Shaping a minibinder for a LexA DNA-binding domain

A protein surface that mixes arginines, small polar residues and exposed hydrophobic side chains poses a chemical problem: a binder must cover the nonpolar patches while compensating any polar group it shields from water. Here that surface belongs to a LexA repressor DNA-binding domain-containing protein from Streptomyces, and the binder is an 80-residue helical miniprotein. However plausible they look, all structures and binding effects below are computed, not measured.

Target sequence: MTDPQQRIARVIRELTDEAGYPPSIREIAGVVGLSASTIAYHLQAMEREGIVTHAPGRSRSYLVYM

Starting binder: SPPPMKAKELLELAEKDPKGALRLAAQDFTEEVYDSYDDDELEEVLVKIMAVKREAIETGKDPEAARLAREFLDKVFASL

Computed backbone of the complex, before any changes:
């Protein structure tokens, strides 16, 4: 897992814990400090690697496997 | 310059038209286009754009679209 992926996973966990539901890509991008395109790129890579799961076609659906 | 494509129009192009998916795979998207979308639209659009670009690269059915899609993804990765 790359350094950007570690930051993204941490931010997803933190925002989900704080809100009680998963964050949007725009919210993740704002906290991590990367563009939404870059976040989406990494999320797809993380999903292929089994780090996260998501429901295609729905926002706020990325969850990190523990 | 032409107005940004609406999220629904982009998704319909990607899903309903095989040539549309290839056009989207080759298309360079700016952050200005994304700024026009709400959170739900943005996530759906970004997931679809990355999927059509990756499919174009993996299949190689249209070599020019595959090249452009790779170039865009490399730029997105380098923006770290």
């Amino acid at each position: 897992m790359t350094d950007p992926q570690q930051r993204i996973a941490r931010v997803i966990r933190e925002l989900t814990d704080e809100a009680g539901y998963p964050p949007s890509i725009r919210e993740i991008a704002g906290v991590v400090g990367l563009s939404a395109s870059t976040i989406a790129y990494h999320l797809q890579a993380m999903e292929r690697e089994g780090i996260v799961t998501h429901a295609p076609g729905r926002s706020r659906s990325y969850l990190v496997y523990m | 310059s032409p107005p940004p494509m609406k999220a629904k129009e982009l998704l319909e192009l990607a899903e309903k038209d095989p040539k549309g998916a290839l056009r989207l795979a080759a298309q360079d998207f700016t952050e200005e286009v994304y700024d026009s979308y709400d959170d739900d639209e943005l996530e759906e659009v970004l997931v679809k754009i990355m999927a059509v670009k990756r499919e174009a690269i993996e299949t190689g059915k249209d070599p020019e679209a595959a090249r452009l899609a790779r170039e865009f993804l490399d730029k997105v990765f380098a923006s770290l």

Each design edits the parent, the best binder so far, and is compared with it.

1. E43R/R54F replaces a glutamate that touches target I25, S59 and Y62 and hydrogen-bonds to the R60 backbone, plus an arginine lying against target R48. Predicted binding is greatly reduced, and no reliable complex emerges. Reversing the charge near target R60 may be responsible, but the two edits are not separated.

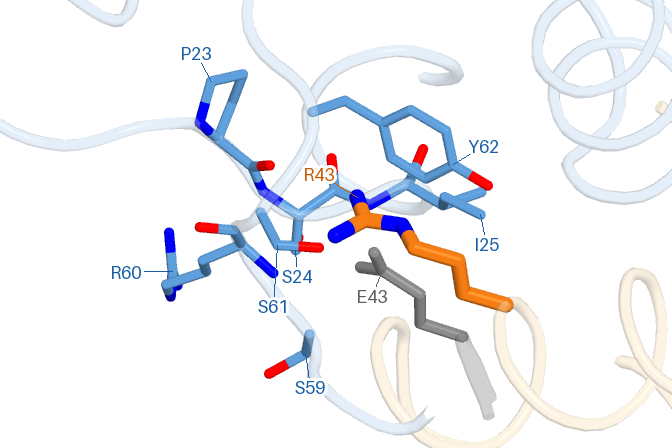
E43R is overlaid on the parent's pose near target I25, S59, R60 and Y62, with the old side chain gray, the new one orange and target residues blue. In every panel, a dashed line is a polar contact in that particular model; a bond that most other predictions lack is treated as absent in the text.

2. Y34F/M50R alters a tyrosine whose backbone hydrogen-bonds to target R26 and a methionine resting on target S37, A40 and Q44. The pair is predicted to be very damaging. The binder's placement becomes uncertain, perhaps because arginine brings a charge into a snug, partly nonpolar contact.

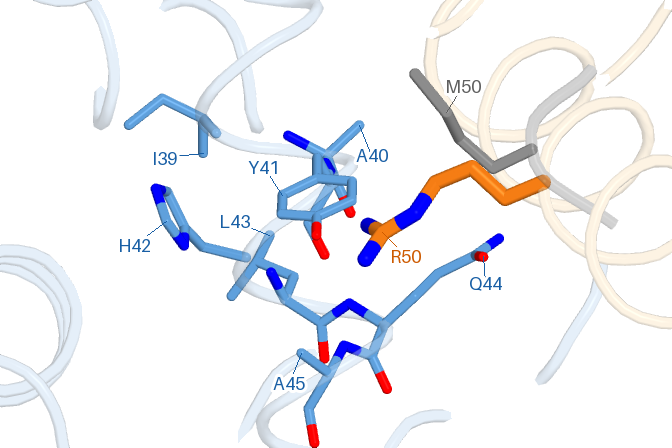
M50R is overlaid on the parent's pose beside target A40, Y41 and Q44.

3. E43A alone trims the glutamate that reaches target I25, S59, Y62 and the R60 backbone. This design is predicted to bind worse and has no dependable pose. Alanine cannot accept a side-chain hydrogen bond, which suggests that the carboxylate helps locate the binder.

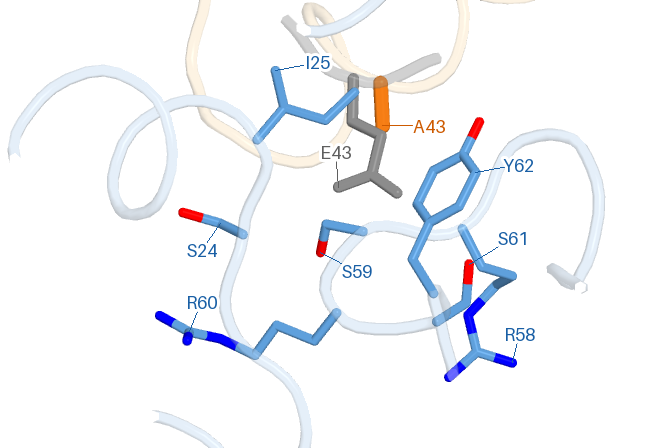
E43A is shown with target I25, S59, R60 and Y62.

4. D39A removes an aspartate that touches target S24, sits near E27 and forms a salt bridge with R26. Predicted binding is sharply reduced, with no well-defined complex. The salt bridge probably outweighs any repulsion from target E27.

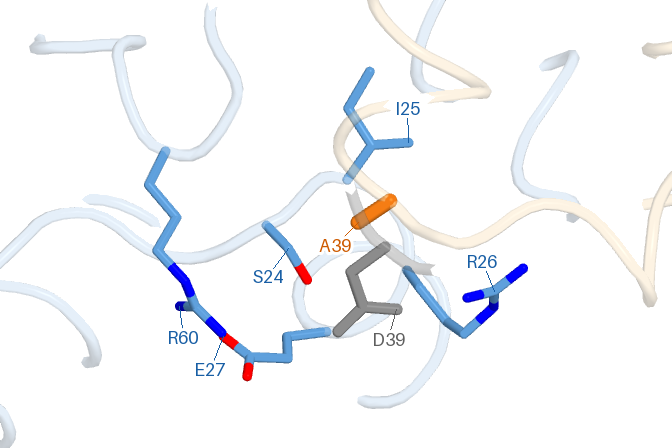
D39A is overlaid on the parent's pose near target S24, R26 and E27.

5. E31N/E44L/L46H changes two peripheral glutamates, the first grazing target S35 and S37 and the second G57, along with a leucine seated on target A36, S37 and A40. The combination is predicted to be highly damaging and cannot be placed reliably. Polar histidine may fit poorly against those small residues, though the other edits could contribute.

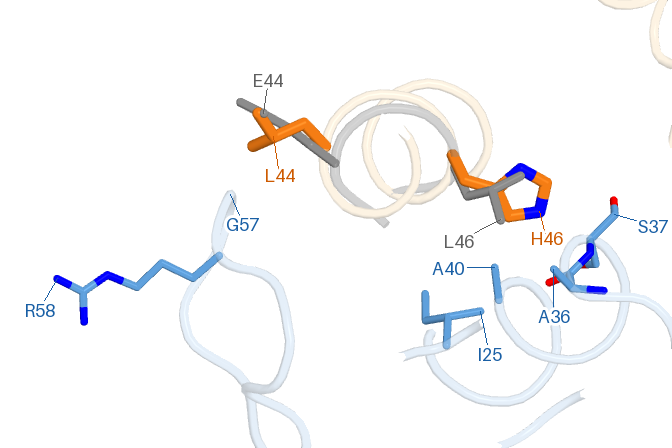
L46H and E44L appear with target A36, S37, A40 and G57.

6. E43D/K53I/L80G shortens the acid beside the target R60 backbone, replaces a lysine with no lasting target contact, and removes a leucine touching target P4 and L34. Predicted binding is greatly improved, and this design becomes the parent. D43 hydrogen-bonds to the backbones of both target I25 and R60, while the G80 backbone bonds to target T38. The shorter acid plausibly fits this niche better, although the gain belongs to the three edits together.

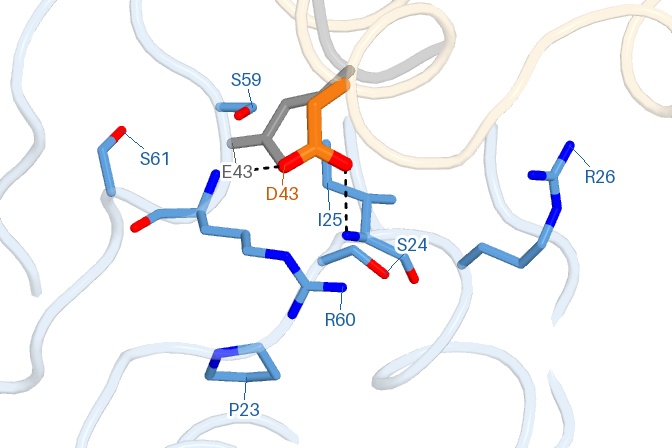
E43D is shown among target S24, I25, S59 and R60.

7. In M50N/R54Q/G80A, the outgoing methionine covers target S37, A40 and Y41, the arginine meets target Q44 and R48, and the glycine bonds to target T38. The design is predicted to bind worse. Q54 still hydrogen-bonds to target Q44, but N50 keeps only its backbone bond to that residue, and A80 has no stable contact. Lost nonpolar packing is one likely cost.

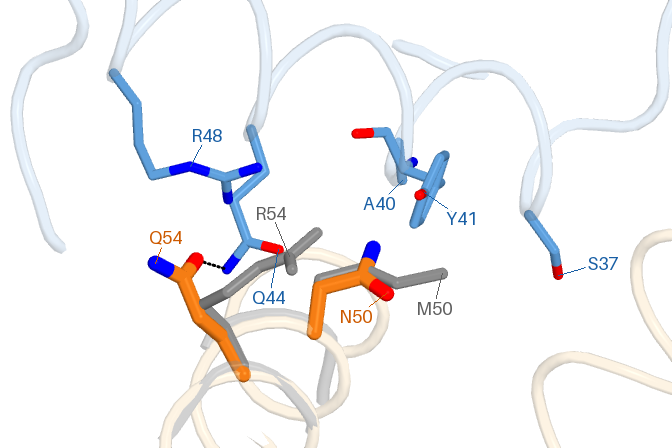
M50N and R54Q face target S37, A40, Y41, Q44 and R48.

8. D38E/L46M lengthens a loop acid that brushes target R26 and swaps the leucine against target I25, A36, S37 and A40. Predicted binding is reduced. E38 stays peripheral, while M46 reaches only target S37 and A40, so branched leucine probably fills this patch better.

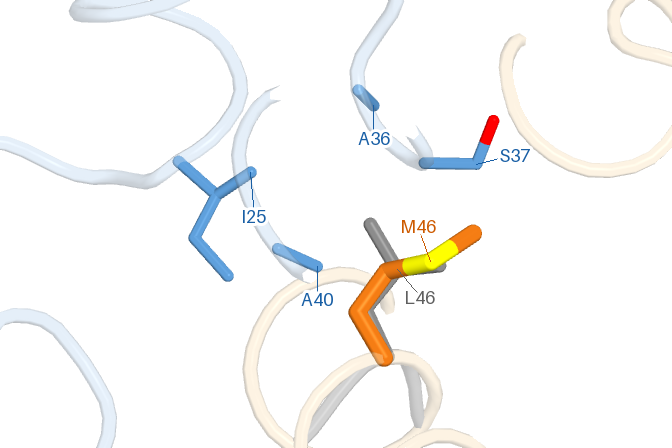
L46M appears beside target I25, A36, S37 and A40.

9. D38S/R54I/V76N changes the same loop acid, the arginine against target Q44 and R48, and a valine on target S37 and T38. The set is predicted to be damaging. S38 remains marginal, I54 lies against target Y41 and Q44, and N76 touches target S37 and bonds through its backbone to S35. These contacts may not repay the loss of valine's nonpolar surface and arginine's hydrogen bond to target Q44.

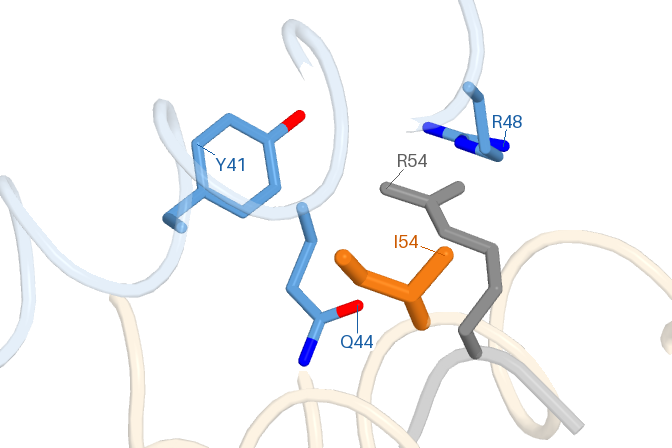
R54I is shown with target Y41, Q44 and R48.

10. E31S/D39E replaces a glutamate skimming target S35 and extends the aspartate that now pairs with both target R26 and R60. This design is predicted to bind worse. S31 makes no lasting contact, and E39 hydrogen-bonds to target S24 but loses both salt bridges. Length therefore seems to matter at binder position 39, as well as charge.

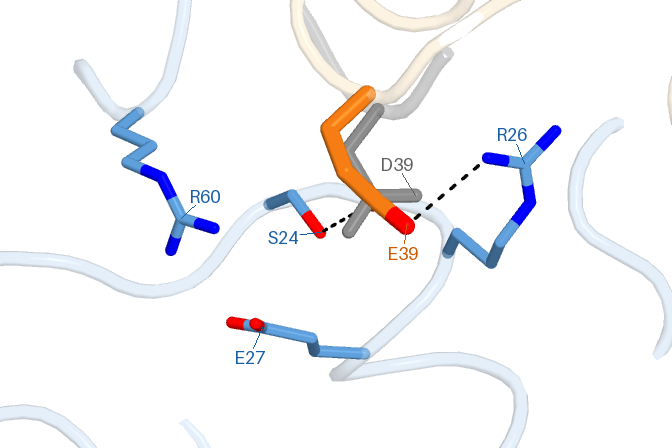
D39E sits among target S24, R26, E27 and R60.

11. D40E/L42Y/L73Y enlarges three binder residues: D40 meets target S59 and R60, L42 leans on target R26, and L73 on target Y41. Predicted binding is severely reduced, and no trustworthy pose remains. Crowding is a reasonable guess, but no single edit can be blamed.

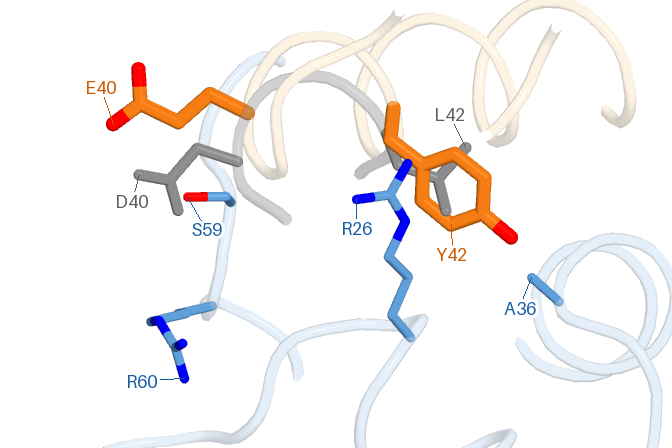
L42Y and D40E appear with target R26, A36, S59 and R60.

12. G80L returns leucine to the binder's last position, where the glycine backbone bonds to target T38. The edit is predicted to be tolerated, with no clear gain, so the parent stays. L80 rests against target T38, apparently an even trade. This suggests that the gain in design 6 comes mainly from its other edits.

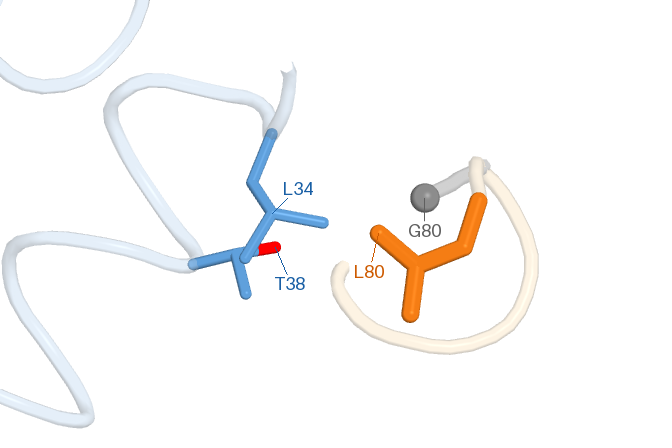
G80L is shown near target L34 and T38.

13. L24Y/E58D changes a leucine with no persistent target contact and shortens a glutamate salt-bridged to target R48. The pair is predicted to be advantageous, and both edits carry forward. Neither new residue holds a contact with the target in this model, so the contacts do not explain the gain.

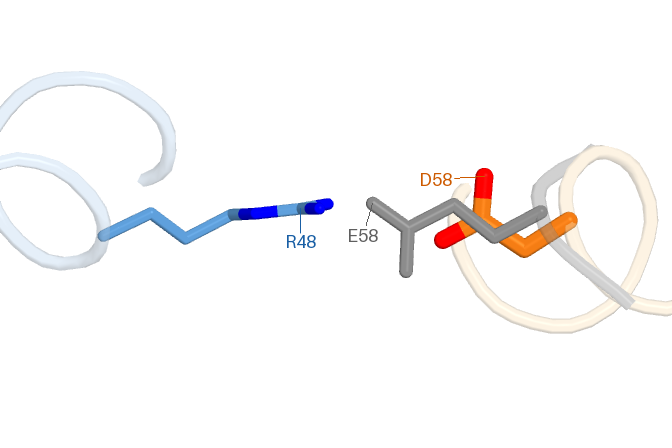
E58D appears with target R48.

14. G80N replaces the terminal glycine, which in this parent only grazes target L34, S35 and T38. Predicted binding is improved, making this the new parent. N80 forms a backbone-to-backbone hydrogen bond with target S35, and its backbone also bonds to target T38. Asparagine may help indirectly, by favoring a suitable conformation of the chain end.

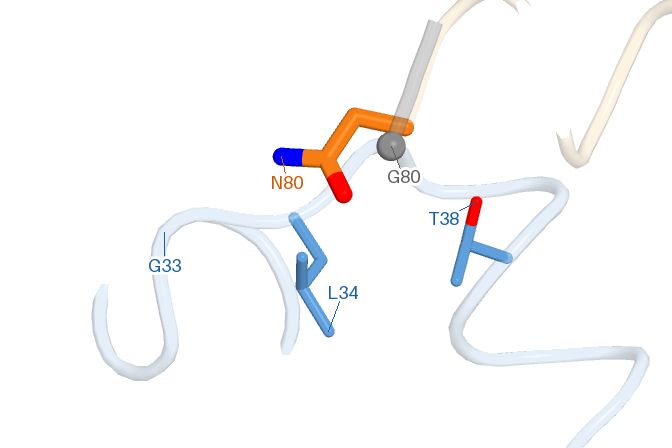
G80N lies beside target G33, L34 and T38.

15. D39N/D43N/F77Y neutralizes the aspartate paired with target R26 and R60 and the one bonded to the target I25 and R60 backbones, and adds a hydroxyl to the ring against target Y41. The design is predicted to bind much worse. N39 hydrogen-bonds to target R26 and Y77 to target Y41, but both salt bridges vanish, as do the hydrogen bonds from binder positions 43 and 80. Amides are probably poor substitutes for these carboxylates.

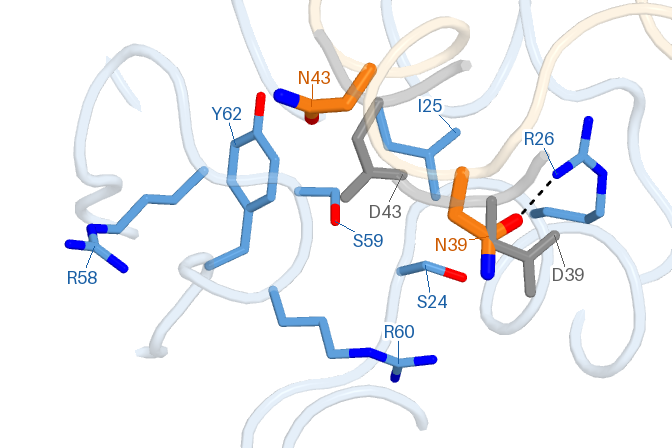
D43N and D39N are shown with target S24, I25, R26, S59 and R60.

16. L42G removes the side chain leaning on target R26. Predicted binding is essentially unchanged, and the parent keeps its leucine. G42 has no stable contact, but binder Y34 now settles against target R26 and A36, which may compensate.

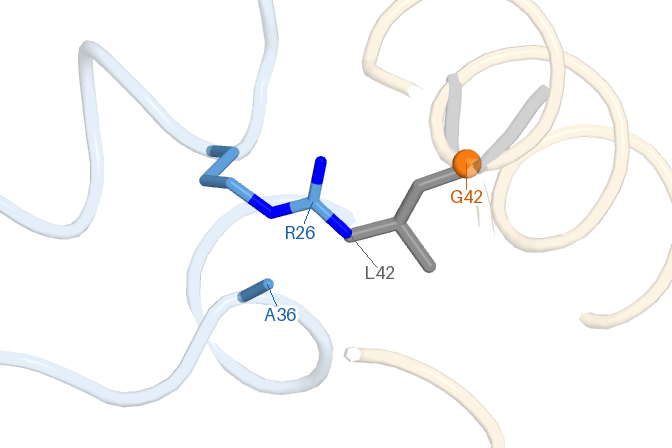
L42G appears near target R26 and A36.

17. D38T replaces the loop aspartate at the fringe of target R26. It is predicted to be tolerated, without benefit, and is not kept. The threonine is just as peripheral, suggesting that this position contributes little.

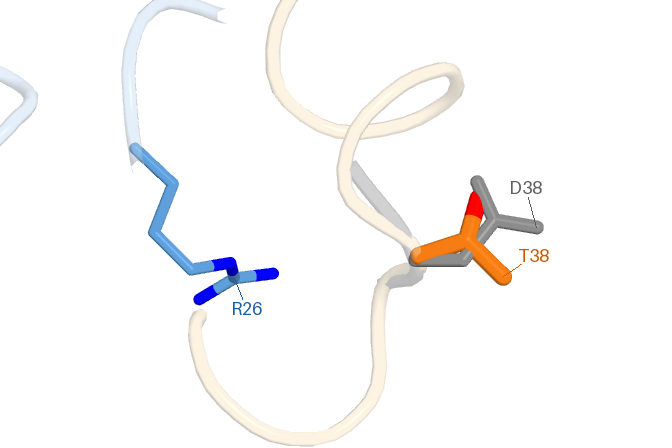
D38T is shown with target R26.

The best overall is design 14, which carries L24Y/E43D/K53I/E58D/L80N relative to the start. It is predicted to bind far better than the starting binder, through a confidently modelled interface.

Final binder: SPPPMKAKELLELAEKDPKGALRYAAQDFTEEVYDSYDDDELDEVLVKIMAVIREAIDTGKDPEAARLAREFLDKVFASN

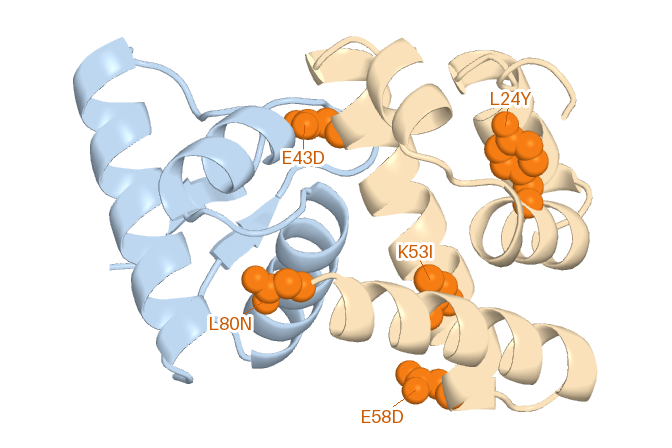
The whole final complex shows the target in pale blue and the binder in pale orange, with side chains that differ from the start as orange spheres.

Against this target, the predictions favor two short acids on one binder helix: D39 to pair with target R26 and R60, and D43 to hydrogen-bond to the target I25 and R60 backbones. Further along, they favor nonpolar L46 and M50 across target I25, A36, S37, A40 and Y41, with binder L73, V76 and F77 extending that cover. At the chain end, asparagine is preferred to glycine. Binder D40 and R54 meet the target's polar rim, and D58 does pair with target R48 in the final model, though none of these is tested alone.

Binder position 38 accepts threonine and position 42 accepts glycine. Although much of the evidence comes from combined edits, the predictions argue against neutralizing or lengthening the two key aspartates, placing polar residues at binder positions 46 and 50, or enlarging several contact residues at once.